Side-chain replacements in a minibinder against an IrrE N-terminal-like protein

The target is an IrrE N-terminal-like domain-containing protein from Eubacteriales, possibly a single domain of it. Its site combines an exposed strand edge with neighbouring loops and helices. The binder is a 90-residue miniprotein.

Target sequence: MKIEETVNILGTDYNISVNTKPLERDADGLCIPYSKQLLICPVAHIADEIETTEGKEKAFKETVRHEVIHAFFMESGLPELSNNESVVNWLAIQFPKMQKTFEELGVEE

Starting binder sequence: GVEYNKIDLNFDDNISEEDFQEVVDIIKKAKKDKNAKITNQPYKDDDKYGLFIAIVKEIKDGDDTKIIHTDIVVENMTKEFLEELLEALQ

Predicted structure:
């Protein structure tokens, strides 16, 4: 992922960037829907309890999915689901596994 | 076995030109080594840049196989220094 790039979420362009600003709020990532920004903590500084680079890289990818899911809920007019961290976190963890199952069944689209 | 090495450079500290050049040399050596895998992630904080580099290398040591992890973090760089490191990574 680039330092900063644009991603279209349901017709709205969001800026996604890698920086340490989420650490100021004790977070690995932030979704700021009013300014259409997703901020993701770099691998070097993410998830301090994880000692391996491979684990930190997985945590980074999961964090990206987490913030993108927040934005999808907000752009869908579902702020109550976006505000539910348990739901958003579950989706961020399980989505790659669900995608694999859809691919195995030939129904990913 | 497994060995872990960590190199941290912060341009807000008194770092030497030799310290930066050592990182450049490590990157260039790793890029030429077919037994080394290298990944990187640049980032930006305000007007300064950071770069994380992970190098994983397998070495035969007698009858044993050794895996060496080298993690390099360079922080608070100008864009010019970041571009020099990224060029070494190409």
């Amino acid at each position: 992922m680039k330092i900063e790039e644009t991603v279209n979420i349901l017709g709205t362009d969001y800026n996604i960037s890698v920086n340490t600003k989420p650490l100021e709020r004790d977070a690995d990532g932030l979704c700021i829907p009013y300014s259409k920004q997703l901020l993701i903590c770099p691998v070097a500084h993410i998830a301090d309890e994880i000692e391996t680079t491979e684990g930190k890289e997985k945590a980074f990818k999961e964090t990206v999915r987490h913030e993108v899911i927040h934005a999808f809920f907000m752009e869908s007019g579902l702020p109550e689901l976006s505000n539910n961290e348990s739901v958003v976190n579950w989706l961020a963890i399980q989505f790659p596994k669900m995608q694999k199952t859809f691919e195995e069944l030939g129904v990913e689209e | 076995g497994v060995e872990y090495n960590k190199i941290d450079l912060n341009f807000d500290d008194n770092i030497s030109e030799e310290d930066f050049q050592e990182v450049v040399d490590i990157i260039k050596k790793a890029k030429k080594d077919k037994n080394a895998k290298i990944t990187n992630q640049p980032y930006k904080d305000d007007d300064k840049y950071g770069l994380f580099i992970a190098i994983v290398k397998e070495i035969k040591d007698g009858d044993d196989t050794k895996i060496i992890h080298t993690d390099i973090v360079v922080e608070n760089m100008t864009k010019e220094f970041l571009e020099e490191l990224l060029e070494a990574l190409q």

All structures and outcomes here are computed, so real binding may differ.

Initially, the binder's second strand runs along the target, pairing the backbone of binder K44 with target V18. Binder Q41, Y43 and F52 cover a largely nonpolar surface that includes target V18, P42, V43, A44 and F60. Each design makes replacements in the baseline, the best binder so far, and is compared with it.

The first design changes D to S at position 45 and L to F at 82, and it outperforms the start in silico. Serine keeps a hydrogen bond and packing with target T20, though it loses aspartate's bond to that residue's backbone. Position 82 only grazes target I3 either way. Binder Y43 trades its hydrogen bond to target H45 for packing against target A44 and H45. Neither replacement can be credited alone, and both enter the baseline.

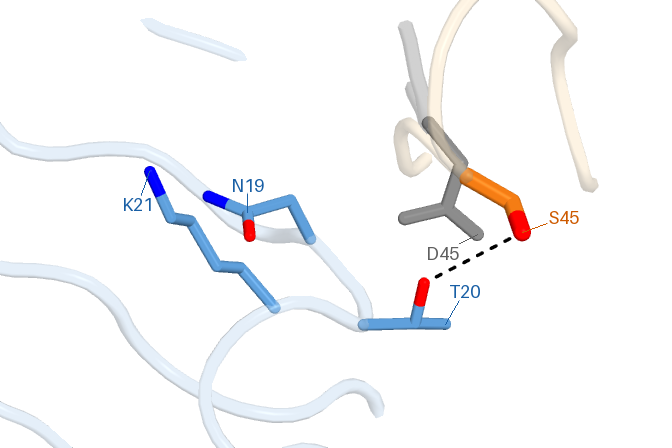
D to S at 45 near target N19, T20 and K21, with the old side chain gray, the new one orange and target residues blue. Here and below, any dashes link polar atoms that lie close in one sampled model; a bond that most other predictions lack is treated as absent in the text.

Changing Y to L at position 43, D to E at 71 and V to A at 73 brings a large predicted loss, with no reliable placement on the target. The tyrosine lay across target V18, T20, P42, A44 and H45, the valine covered target A44, and the aspartate bonded to target T53. Shrinking both packing side chains may leave too little surface buried.

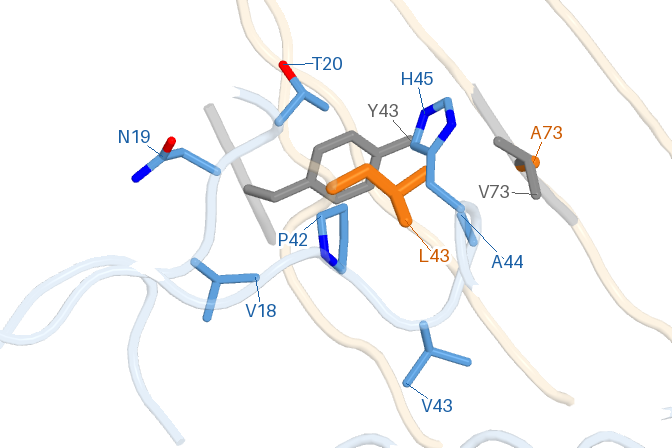
Y to L at 43 and V to A at 73, overlaid on the baseline pose near target V18, P42 and A44.

With Q to D at position 41, K to N at 44 and D to E at 46, the design comes out far behind in the prediction. The binder shifts. Glutamine hydrogen-bonded to the backbone of target V43 amid nonpolar neighbours; the shorter aspartate loses that bond and brings negative charge near target E57. Asparagine gives up lysine's salt bridge to target E4 and its backbone pairing with target T20. Position 46 escapes the like charge of target E24 but finds no partner.

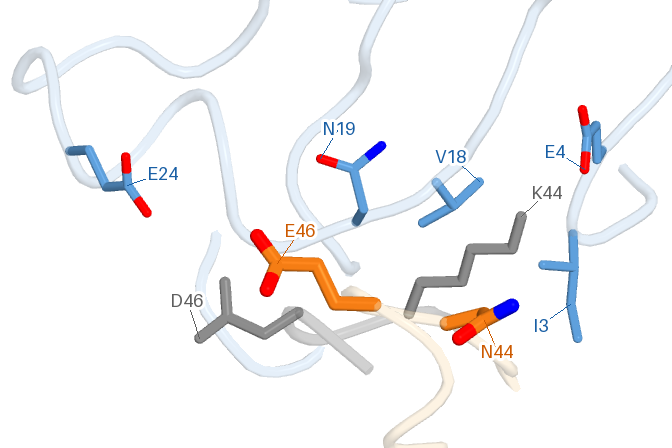
K to N at 44 and D to E at 46 near target E4, V18 and E24.

Replacing Q with R at position 41 and F with L at 52 is expected to hurt badly, and the complex cannot be modelled with confidence. Arginine may be too long and charged for glutamine's place beside target P42 and F60. Leucine offers less surface than the ring that covered target V43, A44 and T53.

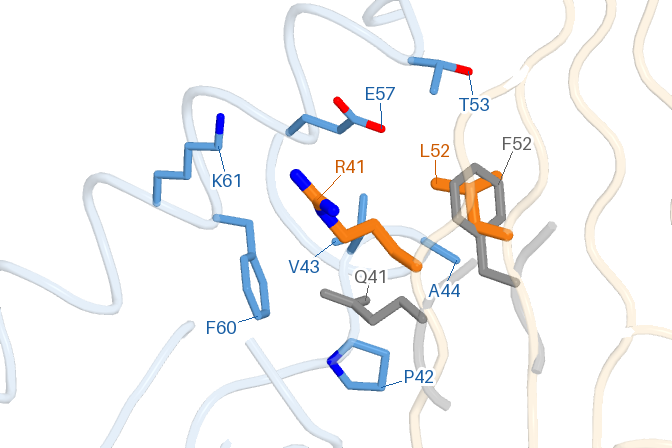
Q to R at 41 and F to L at 52 near target V43, T53 and F60.

The next design, P to M at position 42, K to A at 44 and H to R at 69, underperforms in silico. Methionine still meets target I3, and arginine gains packing on target T53 and a salt bridge to target E57. Alanine, however, retains only the backbone pairing with target V18, and binder Y43 loses target A44 and H45. A new salt bridge does not ensure a better design.

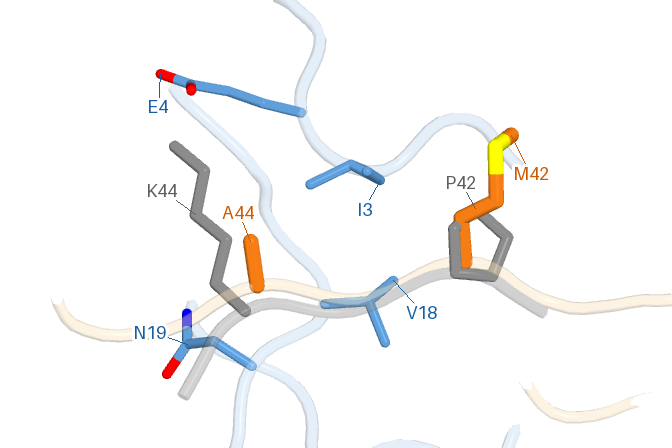
K to A at 44 and P to M at 42 near target I3, E4 and V18.

A large predicted loss follows from Y to E at position 43 with S to L at 45. No dependable pose emerges. Glutamate would put charge where a ring covered mostly nonpolar surface, and leucine cannot make serine's side-chain hydrogen bond to target T20.

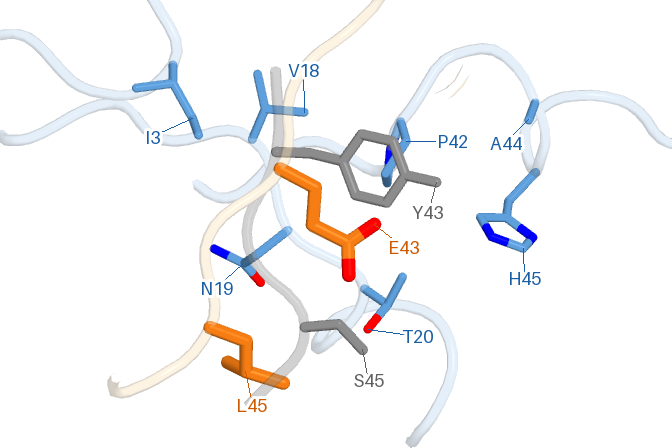
Y to E at 43 and S to L at 45 near target V18, T20 and P42.

Together, K to F at position 44, S to L at 45 and F to I at 52 are predicted to be very harmful. The binder's placement becomes uncertain. The side chains that bonded to target E4 and T20 turn nonpolar, and the ring over target V43 disappears. Hydrophobic groups probably cannot stand in for those polar partners.

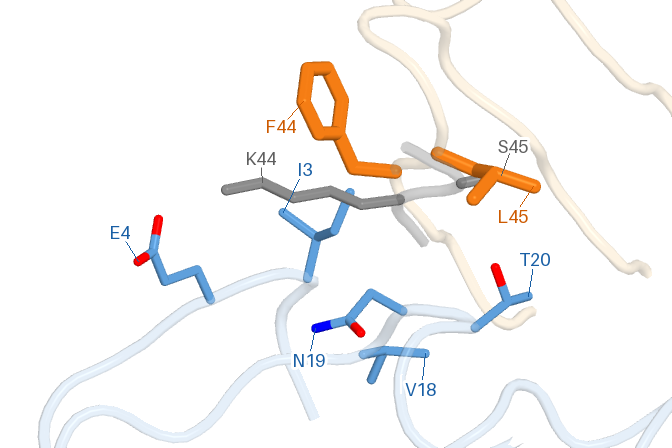
K to F at 44 and S to L at 45 near target I3, E4 and T20.

Changing Q to E at position 41, Y to E at 43 and F to L at 82 leaves the design far behind in the prediction, without a trustworthy pose. Glutamate has glutamine's shape but lacks the amide hydrogen needed to donate to a backbone carbonyl. Burying acids near target V18 and P42 is also probably costly. Position 82 had little contact to lose.

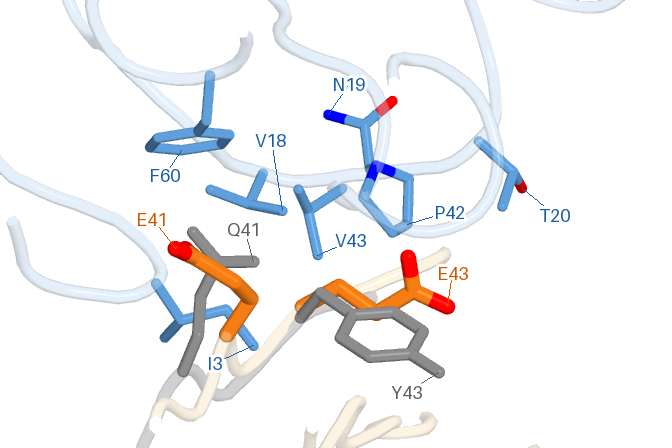
Y to E at 43 and Q to E at 41 near target V18, P42, V43 and F60.

The combination of P to E at position 42, K to Q at 44 and F to I at 52 underperforms heavily in silico. Both 42 and 44 still touch target I3, and the backbone pairing survives, but the salt bridge to target E4 goes. Isoleucine contacts target P42 in place of target T53, which also loses its bond to binder D71. Binder Y43 covers less too, suggesting a generally looser fit.

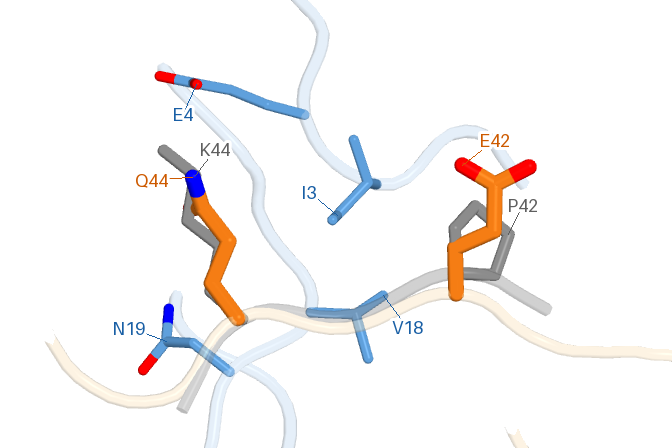
K to Q at 44 and P to E at 42 near target I3, E4 and V18.

Swapping Q for L at position 41, K for N at 44 and V for I at 73 is expected to hurt severely. The prediction settles on no clear arrangement. Leucine suits the nonpolar neighbours of 41 but cannot bond to the backbone of target V43. Asparagine lacks lysine's reach and charge, and isoleucine's effect beside target A44 cannot be separated out.

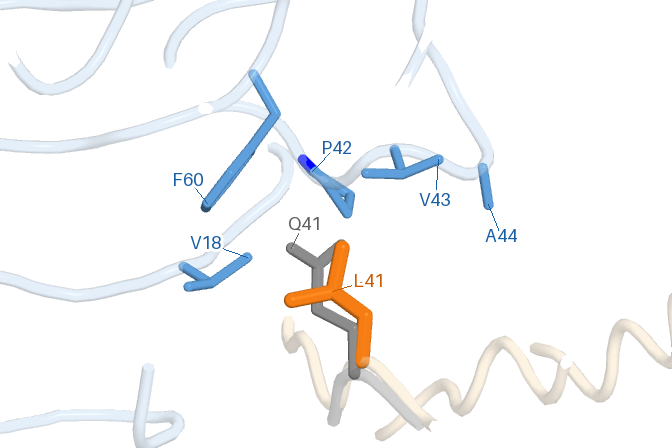
Q to L at 41, overlaid on the baseline pose near target P42, V43 and F60.

Making Y to F at position 43, F to I at 52 and E to D at 75 gives a large predicted loss. Phenylalanine keeps target V18, T20 and P42 but loses target A44 and H45. The shorter aspartate no longer bonds to target H45, and isoleucine again loses target T53. Hydrogen bonds from binder S45 and D71 also vanish, so chemically modest replacements can add up.

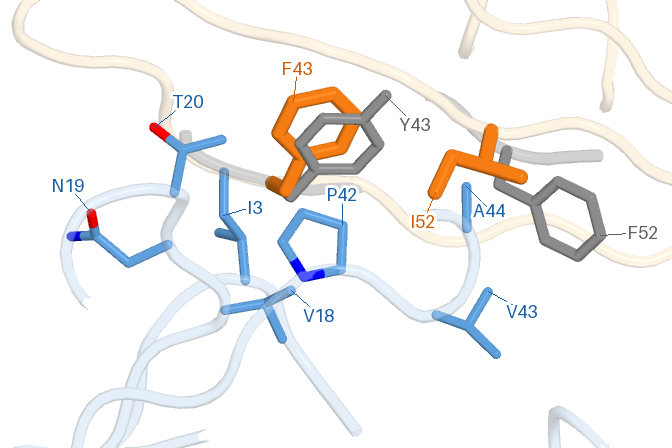
Y to F at 43 and F to I at 52 near target V18, P42, V43 and A44.

A design with Q to I at position 41, K to H at 44 and V to T at 73 falls far behind in the prediction. It has no convincing pose. Isoleucine removes the amide that bonded to target V43, histidine is a poor substitute for lysine opposite target E4, and threonine adds polarity beside target A44. Their separate costs are unknown.

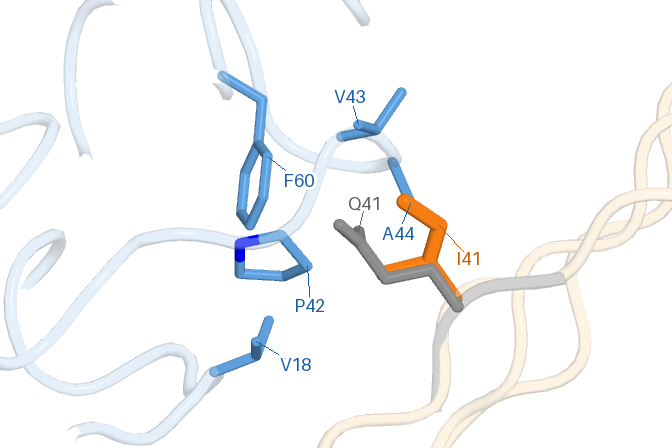
Q to I at 41, overlaid on the baseline pose near target P42, V43 and F60.

Changing Y to W at position 43, S to D at 45 and H to E at 69 is predicted to be helpful. Tryptophan's broad ring lies on target V18, N19, T20 and P42, leaving target A44 and H45. Aspartate restores the bond to the backbone of target T20, and glutamate bonds to target T53 where histidine had no steady contact. Binder K44 loses its salt bridge and its pairing with target T20, so those appear dispensable here. All three replacements join the baseline, sharing the credit.

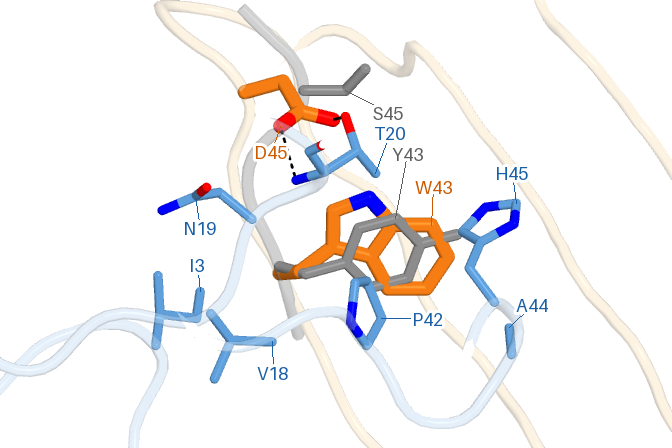
Y to W at 43 and S to D at 45 near target V18, N19, T20 and P42.

Replacing K with E at position 29, V with T at 73 and T with S at 78 is predicted to be harmless, with no real gain. Positions 29 and 78 have no lasting target contact, and 73 only brushes target A44 with either side chain. Threonine's tolerance here suggests it was not the main trouble when paired with replacements at 41 and 44. The baseline stays.

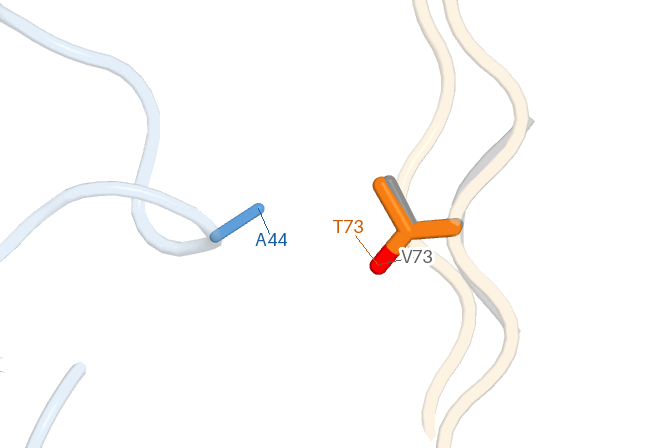
V to T at 73 beside target A44.

With D to I at position 45, F to Y at 52 and V to I at 73, the design underperforms sharply in silico. Tyrosine keeps target V43 and A44 and adds a hydrogen bond to target K56, while I73 packs against target A44. But I45 abandons target T20 for packing on target K21, and binder Y49 loses target I3. The missing T20 bonds are a plausible cause, consistent with the leucine designs at 45.

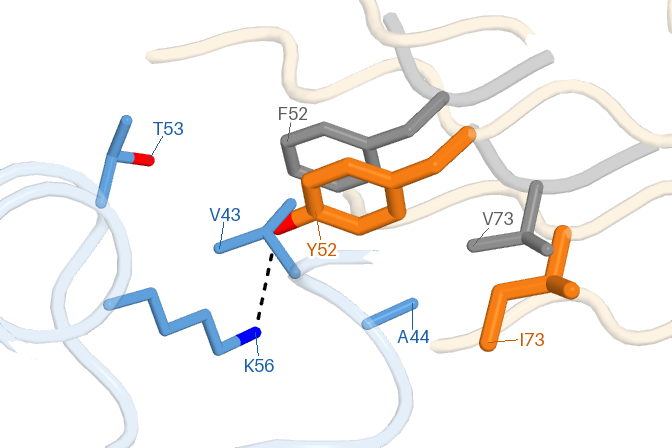
F to Y at 52 and V to I at 73 near target V43, A44 and K56.

Changing N to G at position 14 and T to S at 78 comes out level in the prediction. Both sit in binder loops that make no steady target contact before or after. Binder E69 adds a bond to the backbone of target T53 without evident benefit, and neither replacement is kept.

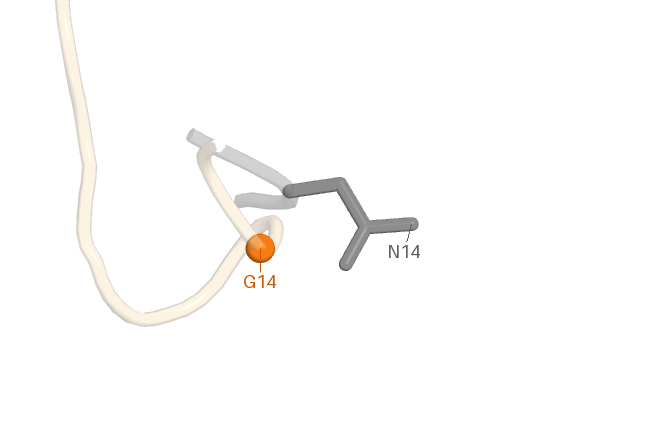
N to G at 14, with no target residue close enough to draw.

The set of Q to I at position 41, D to H at 46 and A to M at 54 is expected to hurt. Isoleucine still packs against target P42 and F60 but loses target V43, including the backbone hydrogen bond. Methionine reaches target T53 and E57, while 46 remains out of contact. The extra packing apparently cannot make up for the lost amide.

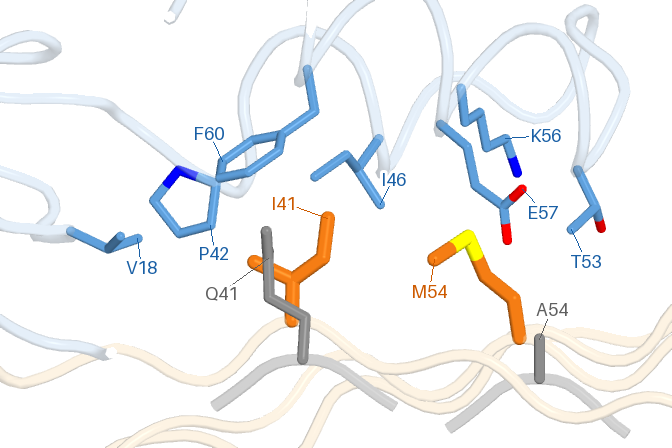
Q to I at 41 and A to M at 54 near target P42, T53, E57 and F60.

Replacing Y with K at position 4, P with L at 42 and Y with W at 49 produces a large predicted loss. Lysine bonds to the backbone of target E51, which tyrosine only skimmed, and both 42 and 49 still pack against target I3. These contacts do not explain the result. Proline may help shape the binding strand, but it is never replaced alone.

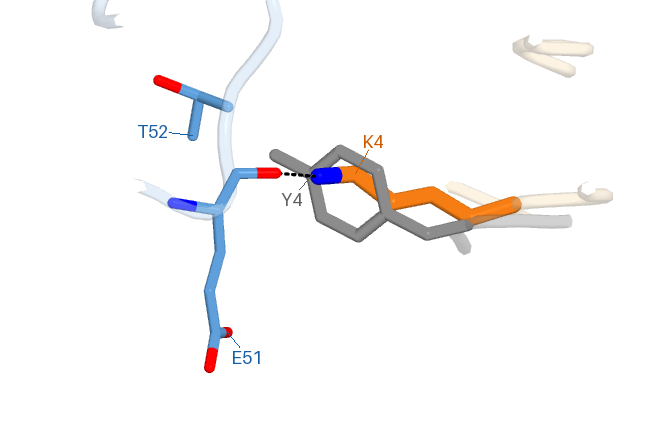
Y to K at 4 near target E51 and T52.

With L to V at position 9, F to W at 52 and K to E at 66, the design comes out ahead in the prediction. Tryptophan keeps target V43 and exchanges target A44 for T53 and K56, where its large ring can lie against the nonpolar parts of polar side chains. Binder K6 gains a salt bridge to target D48, and binder Y4 and V56 pack on target E51 and T53, respectively. Positions 9 and 66 make no steady contact, so tryptophan is the likeliest contributor, though it is not isolated. All three are kept.

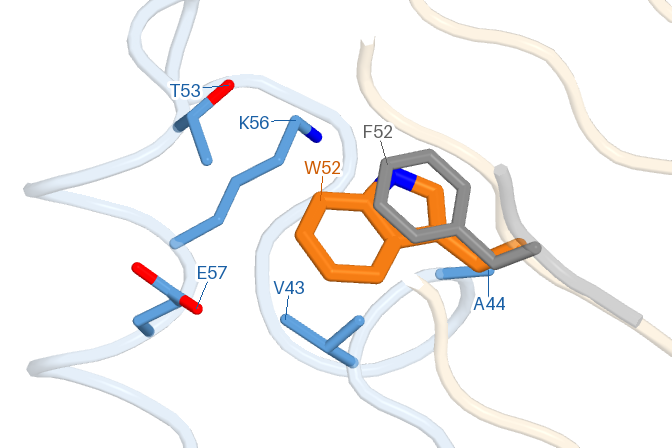
F to W at 52 near target V43, A44, T53 and K56.

This design is the best overall, far ahead of the start in silico and with a confidently predicted interface. It differs from the start by binder V9, W43, W52, E66, E69 and F82.

Final binder sequence: GVEYNKIDVNFDDNISEEDFQEVVDIIKKAKKDKNAKITNQPWKDDDKYGLWIAIVKEIKDGDDTEIIETDIVVENMTKEFFEELLEALQ

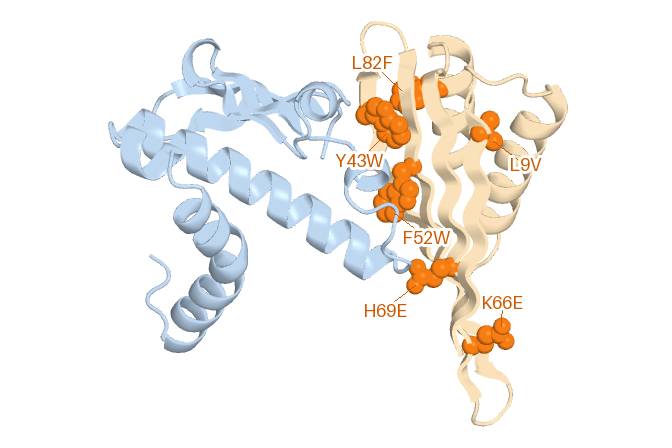
The final complex, with the target pale blue, the binder pale orange and side chains that differ from the start as orange spheres.

The predictions favor a binder that pairs its backbone at position 44 with target V18 and lays broad rings nearby: tryptophan at 43 over target V18, N19, P42 and A44, and tryptophan at 52 over target V43, T53 and K56. They favor glutamine at 41, which packs against target P42 and F60 while bonding to the backbone of target V43. Position 45 suits a small hydrogen-bonding partner for target T20, either aspartate or serine. Around this core, binder E69 bonds to target T53, D71 to target K56 and E75 to target H45, while binder P42, Y49 and F82 cover target I3.

The predictions argue against charged or purely nonpolar side chains at 41, leucine or glutamate at 43, aliphatic residues at 45 or 52, and replacing binder P42 or K44. Because replacements always came in groups, these are recurring patterns rather than isolated effects, and they remain to be tested by experiment.